Biochemist: How does an antibody grip a surface where acidic and basic side chains sit side by side, with histidines and hydrophobic patches among them? That is the problem at this largely helical site on a bacterial SnoaL-like domain-containing protein.

The target sequence is: MPSHSRDLVQHAWKEFASHDADRIAAVFTEDAEWLAPPGNATALALDCPSHLIGRQAIARFLAEDFPRLFVRDVTVTFHGFHADGDRVVVEETMTATLADGKHYANDYCLVFHLRDGLIHRVREYLDTARGHHMIFGSTA

The starting antibody Fv is: VH: QVQLVQSGAEVKKPGASVKVSCKAFGYTSIYDVIHWVRQAPGQGLEWVGWILMYNGLTKYAQKFQGRVTMTRDTSISTAYMELSRLRSDDTAVYYCARESPYPIGLALDVWGQGTMVTVSS VL: DIQMTQSPSSVSASVGDRVTIACRASQDINKYLNWYQQRPGKAPQLLIYAASSLQSGVPSRFSGSGSGTDFTLTINSLQPEDFATYYCQQYYSYPFTFGGGTKLEIK

Computed backbone of the complex, before any changes:
Amino acid sequence: MPSHSRDLVQHAWKEFASHDADRIAAVFTEDAEWLAPPGNATALALDCPSHLIGRQAIARFLAEDFPRLFVRDVTVTFHGFHADGDRVVVEETMTATLADGKHYANDYCLVFHLRDGLIHRVREYLDTARGHHMIFGSTA
Amino acid sequence: QVQLVQSGAEVKKPGASVKVSCKAFGYTSIYDVIHWVRQAPGQGLEWVGWILMYNGLTKYAQKFQGRVTMTRDTSISTAYMELSRLRSDDTAVYYCARESPYPIGLALDVWGQGTMVTVSS
Amino acid sequence: DIQMTQSPSSVSASVGDRVTIACRASQDINKYLNWYQQRPGKAPQLLIYAASSLQSGVPSRFSGSGSGTDFTLTINSLQPEDFATYYCQQYYSYPFTFGGGTKLEIK
């Protein structure tokens, strides 16, 4: 049953925030991929791939790796959920406290590709210059 | 508007099993997560586990692992909890509760009325 | 298991009073804490989620604060319907656990 793409992605976002790897994995196809910008500051800081292949890698990143850098006060403000067929575009701002105590804020646009009621691919777009500045600092 | 309506009170002997139902009325989603929480007479609340209505994925508190089974029938918007090998200290009111939709997160915003399960010889 | 310790276990107060209920986690749970109200003979109801966010439909006299291990529920200007038992609940790690409850009674 297609036609519920926005509802699926809204539900999935709740699971991303759960830090429960099994719940997170359940919203993805087995072969799902998450594509973030190559060389982005988050991937560099966590020593993680920017291209996650398979739902278990995605779930591990969101449940275990992400919280190692974004350690508290994680807040996501949504500016839009735009669905067209099996595509959903999400605009959001994330703020958090980093592991070193610094404040993080950045703007994201994520494109979700759905297959058979599950997420098959995520393309993550963000301000990579701000990400680098916020995580590594201007004094670097 | 969502309501959760549970099956009626049960009286069981030690060693028996009980199956409590929780039917959702009103606005529901196949992505709903139903939790089960129990409360012994005069005592606090104890989390038993949850079931994801969409695919039947479950998580149980370790103390109930091996004795509890949660199932669902999405065609009638109903979740079930079955507890086996009952003991007197399983006497409690058993609540089902729906996990809040985004953005509230993992909070229980709608509760059933409770089902009293009494285990006595 | 993460132990949630509530204090006091009971409190007597009058309508109009301000009451503060404490909840302490046995380890850092960030802001993964909810507060519930349970009136006698009724199911619990969600009051506060994510430590400090007020559930829709809950009066603004309720507020929550804290992060890490120490959390507080505050009720300003108590009303007759606020006399109930209050539970905190962590959802940081399995099993999810509740505090022992704080019974708020009319003085």
């Amino acid at each position: 049953m297609p036609s519920h793409s926005r509802d699926l992605v809204q539900h999935a976002w709740k699971e991303f925030a759960s830090h429960d790897a099994d719940r997170i994995a359940a919203v993805f196809t087995e072969d799902a991929e998450w594509l973030a910008p190559p060389g982005n500051a988050t991937a560099l800081a966590l020593d993680c791939p920017s291209h996650l292949i398979g739902r278990q890698a995605i779930a591990r990143f969101l449940a275990e790796d992400f919280p190692r850098l974004f350690v508290r006060d994680v807040t996501v403000t949504f500016h839009g959920f735009h669905a067209d067929g099996d595509r959903v575009v999400v605009e959001e701002t994330m703020t958090a406290t980093l592991a070193d105590g610094k404040h993080y804020a950045n703007d994201y646009c994520l494109v979700f590709h759905l297959r058979d009621g599950l997420i098959h691919r995520v393309r993550e777009y963000l301000d990579t210059a701000r990400g680098h500045h916020m995580i590594f600092g201007s004094t670097a | 508007q969502v309501q959760l309506v549970q099956s009626g009170a049960e009286v069981k002997k030690p060693g028996a099993s009980v199956k409590v139902s929780c039917k959702a009325f009103g606005y529901t989603s196949i992505y709903d997560v139903i939790h089960w929480v129990r409360q012994a007479p005069g005592q606090g609340l104890e989390w038993v586990g949850w079931i994801l209505m969409y695919n039947g994925l479950t998580k149980y508190a370790q103390k109930f692992q091996g004795r509890v089974t949660m199932t669902r029938d999405t065609s009638i918007s109903t979740a079930y909890m079955e507890l086996s090998r009952l003991r007197s200290d399983d006497t409690a009111v058993y609540y089902c509760a729906r996990e809040s939709p985004y953005p509230i997160g993992l909070a229980l915003d709608v509760w059933g009325q409770g089902t009293m399960v009494t285990v006595s010889s | 298991d993460i132990q949630m310790t509530q204090s006091p276990s009971s409190v007597s107060a009058s309508v109009g009073d301000r009451v503060t209920i404490a909840c302490r986690a046995s380890q850092d749970i960030n802001k993964y804490l909810n507060w519930y109200q349970q009136r006698p003979g009724k199911a619990p109801q969600l009051l506060i989620y994510a430590a400090s966010s007020l559930q829709s439909g809950v009066p603004s006299r309720f507020s929550g604060s804290g992060s890490g291990t120490d959390f507080t529920l505050t009720i300003n200007s108590l009303q007759p319907e606020d006399f109930a038992t209050y539970y905190c609940q962590q959802y940081y790690s399995y099993p999810f656990t509740f505090g022992g409850g704080t019974k708020l009674e009319i003085k």

Structural biologist: Every structure and outcome here reflects a computed view of the interface, and none is a laboratory measurement. Numbering runs sequentially along each chain. Antibody residues carry VH or VL, and all others belong to the target.

Biochemist: What happens in the first round, with VH glutamate 99 to glutamine?

Structural biologist: Predicted affinity decreases sharply. VH Glu99, in CDR-H3, forms salt bridges with the target's Lys14 and Arg23, although it also lies near the like-charged Glu15. The variant cannot be placed on the target with confidence. Glutamine keeps roughly the same size, so the lost charge is the likely cause. The starting design remains the template, meaning the best design so far, on which each round builds.

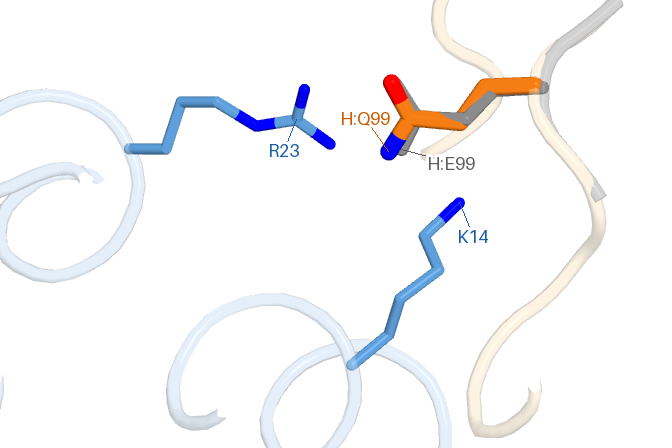
VH glutamate 99 to glutamine is laid onto the earlier design's pose near Lys14 and Arg23, with the old side chain gray, the new one orange and target residues blue. These views use one predicted model apiece and draw its polar contacts as dashes; some don't hold up in repeat predictions, and the text doesn't count them.

Biochemist: What about VH asparagine 55 to leucine with VL aspartate 28 to glutamate?

Structural biologist: The pair is predicted to bind worse. VH Asn55 in CDR-H2 only grazes Ala26, and VL Asp28 in CDR-L1 has no consistent partner. The variant's position is uncertain, and these sparse contacts don't explain the loss.

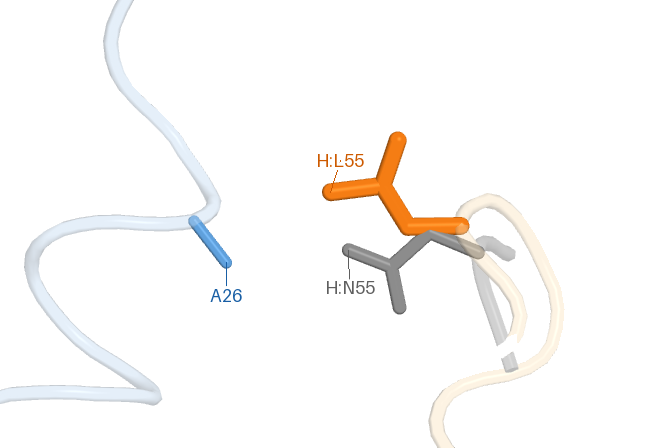
VH asparagine 55 to leucine is shown beside the target's Ala26.

Biochemist: And VH tyrosine 31 to aspartate with VH leucine 52 to tryptophan?

Structural biologist: That is expected to reduce affinity greatly. VH Tyr31 in CDR-H1 rests against Leu8 and His11, while VH Leu52 just reaches His11. No reliable arrangement emerges for the variant. Aspartate may suit that partly hydrophobic patch poorly, or tryptophan may be too bulky, but the effects can't be separated.

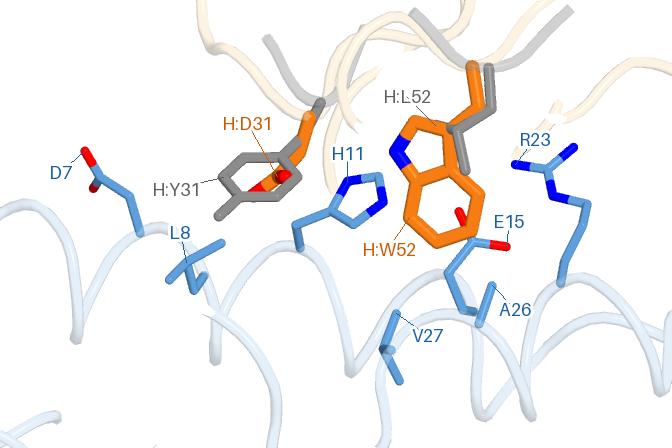
VH tyrosine 31 to aspartate and VH leucine 52 to tryptophan appear with target residues including Leu8, His11 and Arg23.

Biochemist: How does VL tyrosine 94 to lysine fare?

Structural biologist: It is predicted to weaken binding. VL Tyr94 in CDR-L3 lies against Asp20 and hydrogen-bonds to it, whereas the lysine variant has no dependable placement. A positive charge near an aspartate sounds attractive, but a flexible lysine probably can't replace a ring that supplies packing and holds a hydroxyl in position.

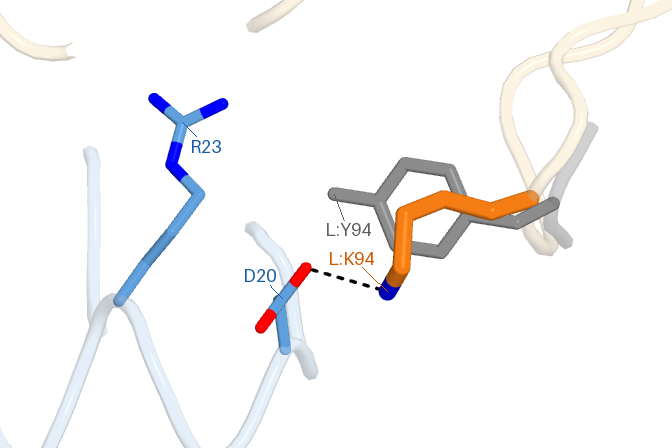
VL tyrosine 94 to lysine is drawn with the target's Asp20 and Arg23.

Biochemist: What does VH leucine 106 to tyrosine do?

Structural biologist: Predicted affinity decreases. VH Leu106 in CDR-H3 sits against Ser18, and with tyrosine the model is unsure how the partners meet. The larger ring may not fit there.

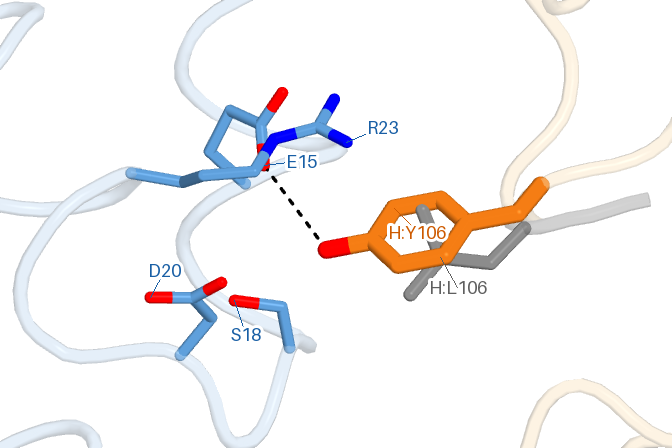
VH leucine 106 to tyrosine is shown among the target's Glu15, Ser18, Asp20 and Arg23.

Biochemist: And VH tyrosine 54 to tryptophan?

Structural biologist: This variant is predicted to bind far better. VH Tyr54 in CDR-H2 leans on Leu118, while the tryptophan settles against His11 and Ala26, both in helices. Its broader ring system plausibly covers this patch more fully. The mutation is carried forward in the new template.

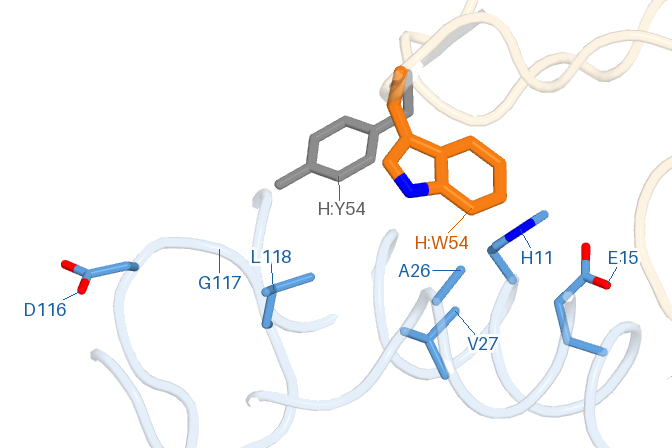
VH tyrosine 54 to tryptophan appears with target residues including His11, Ala26, Val27 and Leu118.

Biochemist: On that template, what comes of VH glutamate 99 to tyrosine?

Structural biologist: It is predicted to weaken binding severely. The carboxylate that pairs with Lys14 and Arg23 is gone, and the complex is no longer modelled with confidence. Neither glutamine nor tyrosine substitutes for it, which suggests that this position needs a negative charge.

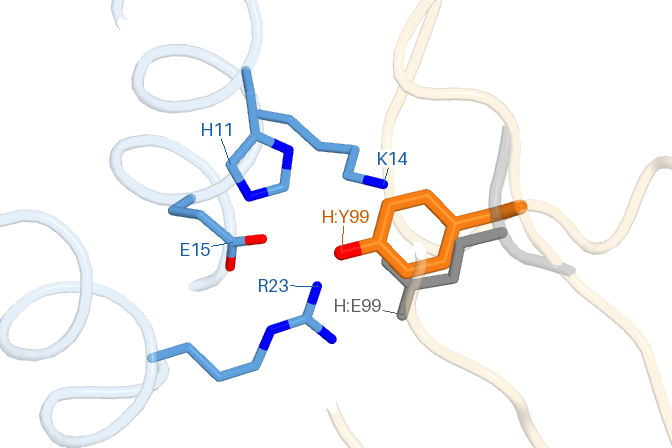
VH glutamate 99 to tyrosine is laid onto the earlier design's pose beside the target's His11, Lys14, Glu15 and Arg23.

Biochemist: What about VH serine 100 to leucine with VL asparagine 30 to aspartate?

Structural biologist: Predicted affinity is about the same, so the template stays. VH residue 100 keeps its hydrogen bond to Lys14, which runs through the backbone and so can survive a side-chain swap. VL Asn30 touches Arg72 and hydrogen-bonds to the backbone of Val71. The aspartate stays against Arg72, adds a salt bridge to it and bonds to the backbone of Asp73 instead, close to that residue's negative charge.

Elsewhere, VH Leu52 meets Arg23 and VL Lys31 bonds to the backbone of Val74, but VH Lys59 loses its salt bridge with Asp22 and VH Tyr102 leaves Trp13 and Lys14. The gains and losses may cancel.

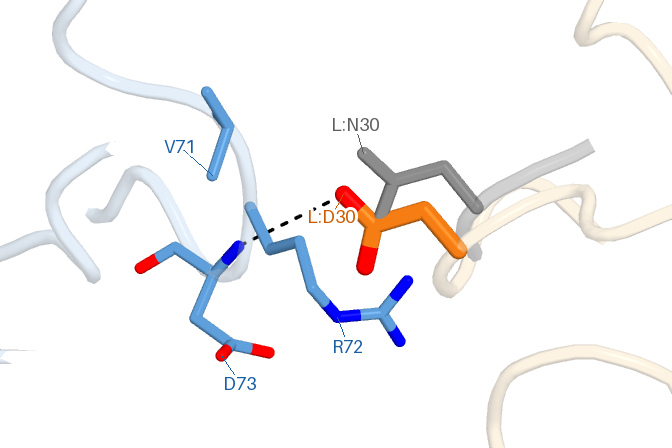
VL asparagine 30 to aspartate is shown with the target's Val71, Arg72 and Asp73.

Biochemist: How about VH valine 33 to tryptophan with VH tryptophan 50 to lysine?

Structural biologist: Together they are expected to reduce affinity steeply. Both original residues press against Arg23, and the variant finds no convincing fit. Lysine would bring a positive charge toward the arginine, and tryptophan at VH position 33 could crowd it. Either might be responsible.

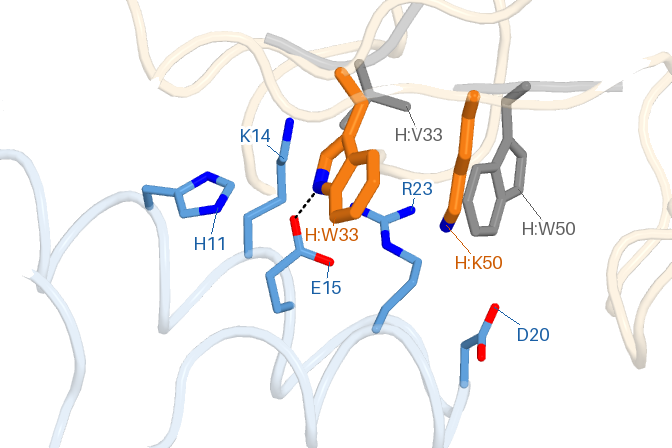
VH valine 33 to tryptophan and VH tryptophan 50 to lysine appear with target residues including Lys14, Glu15 and Arg23.

Biochemist: And if VH tryptophan 50 to lysine comes with VL tyrosine 94 to asparagine?

Structural biologist: That design is predicted to bind far worse. It gives up the aromatic rings lying on Arg23 and Asp20, along with the tyrosine hydroxyl, and its placement is unreliable. Both rounds with VH Lys50 fare badly, which casts suspicion on that mutation, though neither tests it alone.

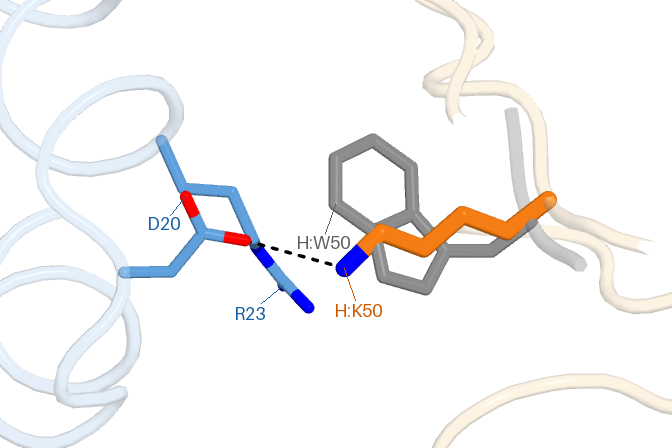
VH tryptophan 50 to lysine is drawn beside the target's Asp20 and Arg23.

Biochemist: What follows from VH tyrosine 102 to aspartate with VL tyrosine 32 to glutamate?

Structural biologist: Expected affinity hardly changes, and neither mutation is kept. VH Tyr102 lies against Trp13, Lys14 and Phe78, while the aspartate merely brushes Lys14. VL Tyr32 contacts and hydrogen-bonds to His19, which the glutamate scarcely reaches. VL Asn30 also slips off Arg72. New packing of VH Leu52 on Arg23 and VH Pro103 on Lys14 may compensate, but the contacts don't fully explain this tolerance.

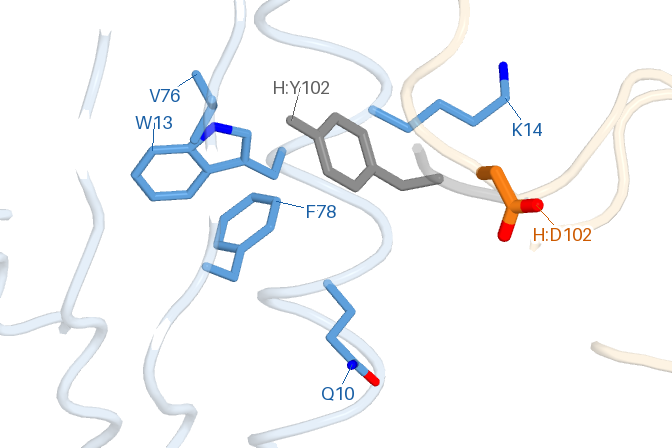
VH tyrosine 102 to aspartate is shown with target residues including Trp13, Lys14 and Phe78.

Biochemist: What about VH lysine 59 to asparagine?

Structural biologist: The mutation is expected to reduce affinity. VH Lys59 in CDR-H2 forms a salt bridge with Asp22, whereas the shorter, neutral asparagine makes no lasting contact. VH Leu52 gains contact with Arg23 as VH Val33 loses it, and VH Tyr102 reaches Gln10. Those shifts apparently don't make up for the missing charge pair.

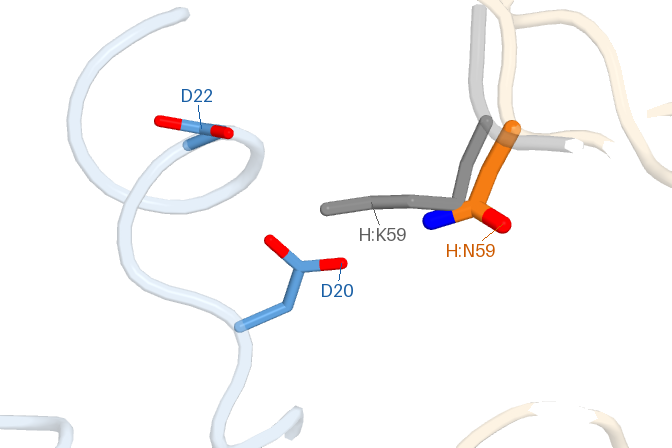
VH lysine 59 to asparagine appears beside the target's Asp20 and Asp22.

Biochemist: And VH valine 33 to isoleucine with VH leucine 106 to asparagine?

Structural biologist: Predicted affinity decreases by a wide margin. The valine's packing on Arg23 gives way to glancing contact with Lys14, Glu15 and Arg23. The leucine's packing on Ser18 disappears, with asparagine only skimming Lys14 and Arg23. A salt bridge that the template makes between VL Asp28 and Arg72 goes too. Close hydrophobic fit seems to matter here, though neither mutation can be singled out.

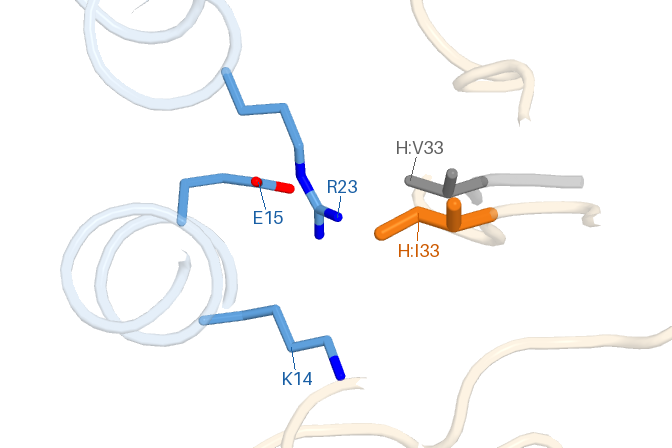
VH valine 33 to isoleucine is drawn with the target's Lys14, Glu15 and Arg23.

Biochemist: What happens with VH tryptophan 54 to aspartate and VH tyrosine 102 to glycine?

Structural biologist: They are predicted to weaken binding greatly. The aspartate holds on to nothing, where tryptophan covers His11 and Ala26. Glycine trades the tyrosine's packing on Trp13, Lys14 and Phe78 for a faint touch on Lys14, although VH Pro103 now meets Phe78. Since an earlier round tolerates losing VH Tyr102, the tryptophan is the likelier cause, but glycine could also loosen the loop.

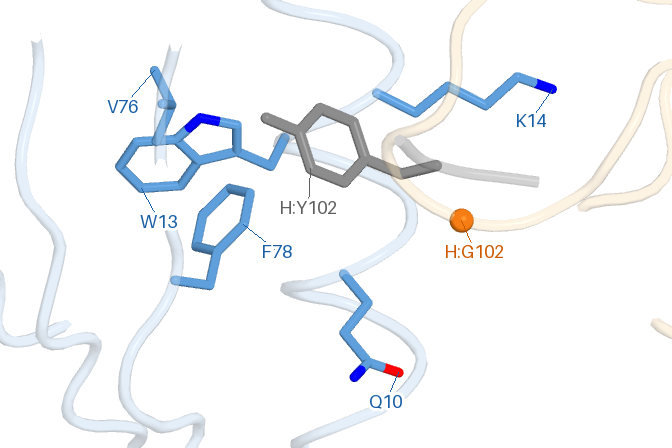
VH tyrosine 102 to glycine appears with target residues including Trp13, Lys14 and Phe78.

Biochemist: How does VL asparagine 30 to aspartate fare with VL tyrosine 92 to arginine?

Structural biologist: Predicted affinity increases, and both mutations join the template. VL Asp30 stays against Arg72 and exchanges the hydrogen bond to Val71's backbone for one to Asp73's, despite the nearby like charge. VL Tyr92 has no stable contact, and the arginine only brushes His19.

Elsewhere, VH Lys59 gains a salt bridge with Asp20, VH Leu52 replaces VH Val33 against Arg23, and VH Tyr102 shifts from Trp13 and Lys14 to Gln10. The benefit may come from this wider resettling. Neither mutation is tested alone, so the credit belongs to the pair.

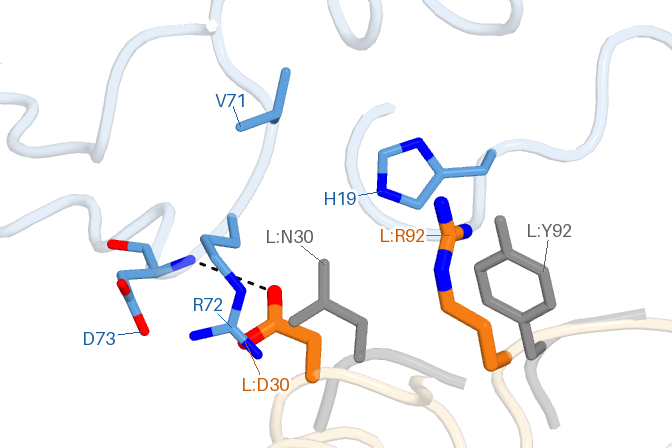
VL asparagine 30 to aspartate and VL tyrosine 92 to arginine are shown with the target's His19, Val71, Arg72 and Asp73.

Biochemist: Which design comes out best overall?

Structural biologist: The one combining VH tyrosine 54 to tryptophan, VL asparagine 30 to aspartate and VL tyrosine 92 to arginine. It is predicted to bind far better than the start, with a confidently modelled interface in which VH Trp54 now lies on Ala26, Val27 and Leu118.

Its sequence is: VH: QVQLVQSGAEVKKPGASVKVSCKAFGYTSIYDVIHWVRQAPGQGLEWVGWILMWNGLTKYAQKFQGRVTMTRDTSISTAYMELSRLRSDDTAVYYCARESPYPIGLALDVWGQGTMVTVSS VL: DIQMTQSPSSVSASVGDRVTIACRASQDIDKYLNWYQQRPGKAPQLLIYAASSLQSGVPSRFSGSGSGTDFTLTINSLQPEDFATYYCQQYRSYPFTFGGGTKLEIK

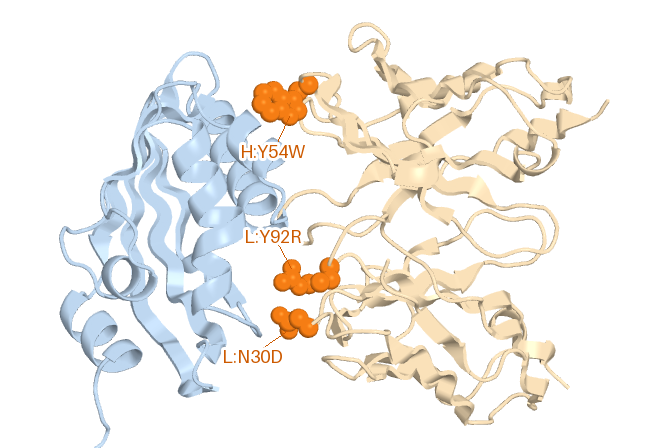
The whole final complex shows the target in pale blue and the binder in pale orange, with side chains that differ from the start as orange spheres.

Biochemist: So what does this target want from a binder?

Structural biologist: The predictions favor matched charges surrounded by well-fitting rings and hydrophobic side chains. Single mutations give the clearest evidence: an acid at VH 99 for Lys14 and Arg23, a lysine at VH 59 for Asp20 or Asp22, a tryptophan at VH 54 for the patch around Ala26, a leucine at VH 106 against Ser18, and a tyrosine at VL 94 on Asp20.

Paired mutations suggest, less directly, keeping VH Tyr31 on Leu8 and His11, keeping VH Val33, VH Trp50 and VH Leu52 around Arg23, and taking VL Asp30 together with VL Arg92. VH 100, VH 102 and VL 32 look more forgiving, at least in some combinations.

The predictions disfavor neutralizing VH 99 or VH 59, enlarging VH 106 to tyrosine, and replacing the ring at VL 94 with lysine. Charged replacements for the rings at VH 31, VH 50 and VH 54 are probably best avoided too, even on a surface as charged as this one.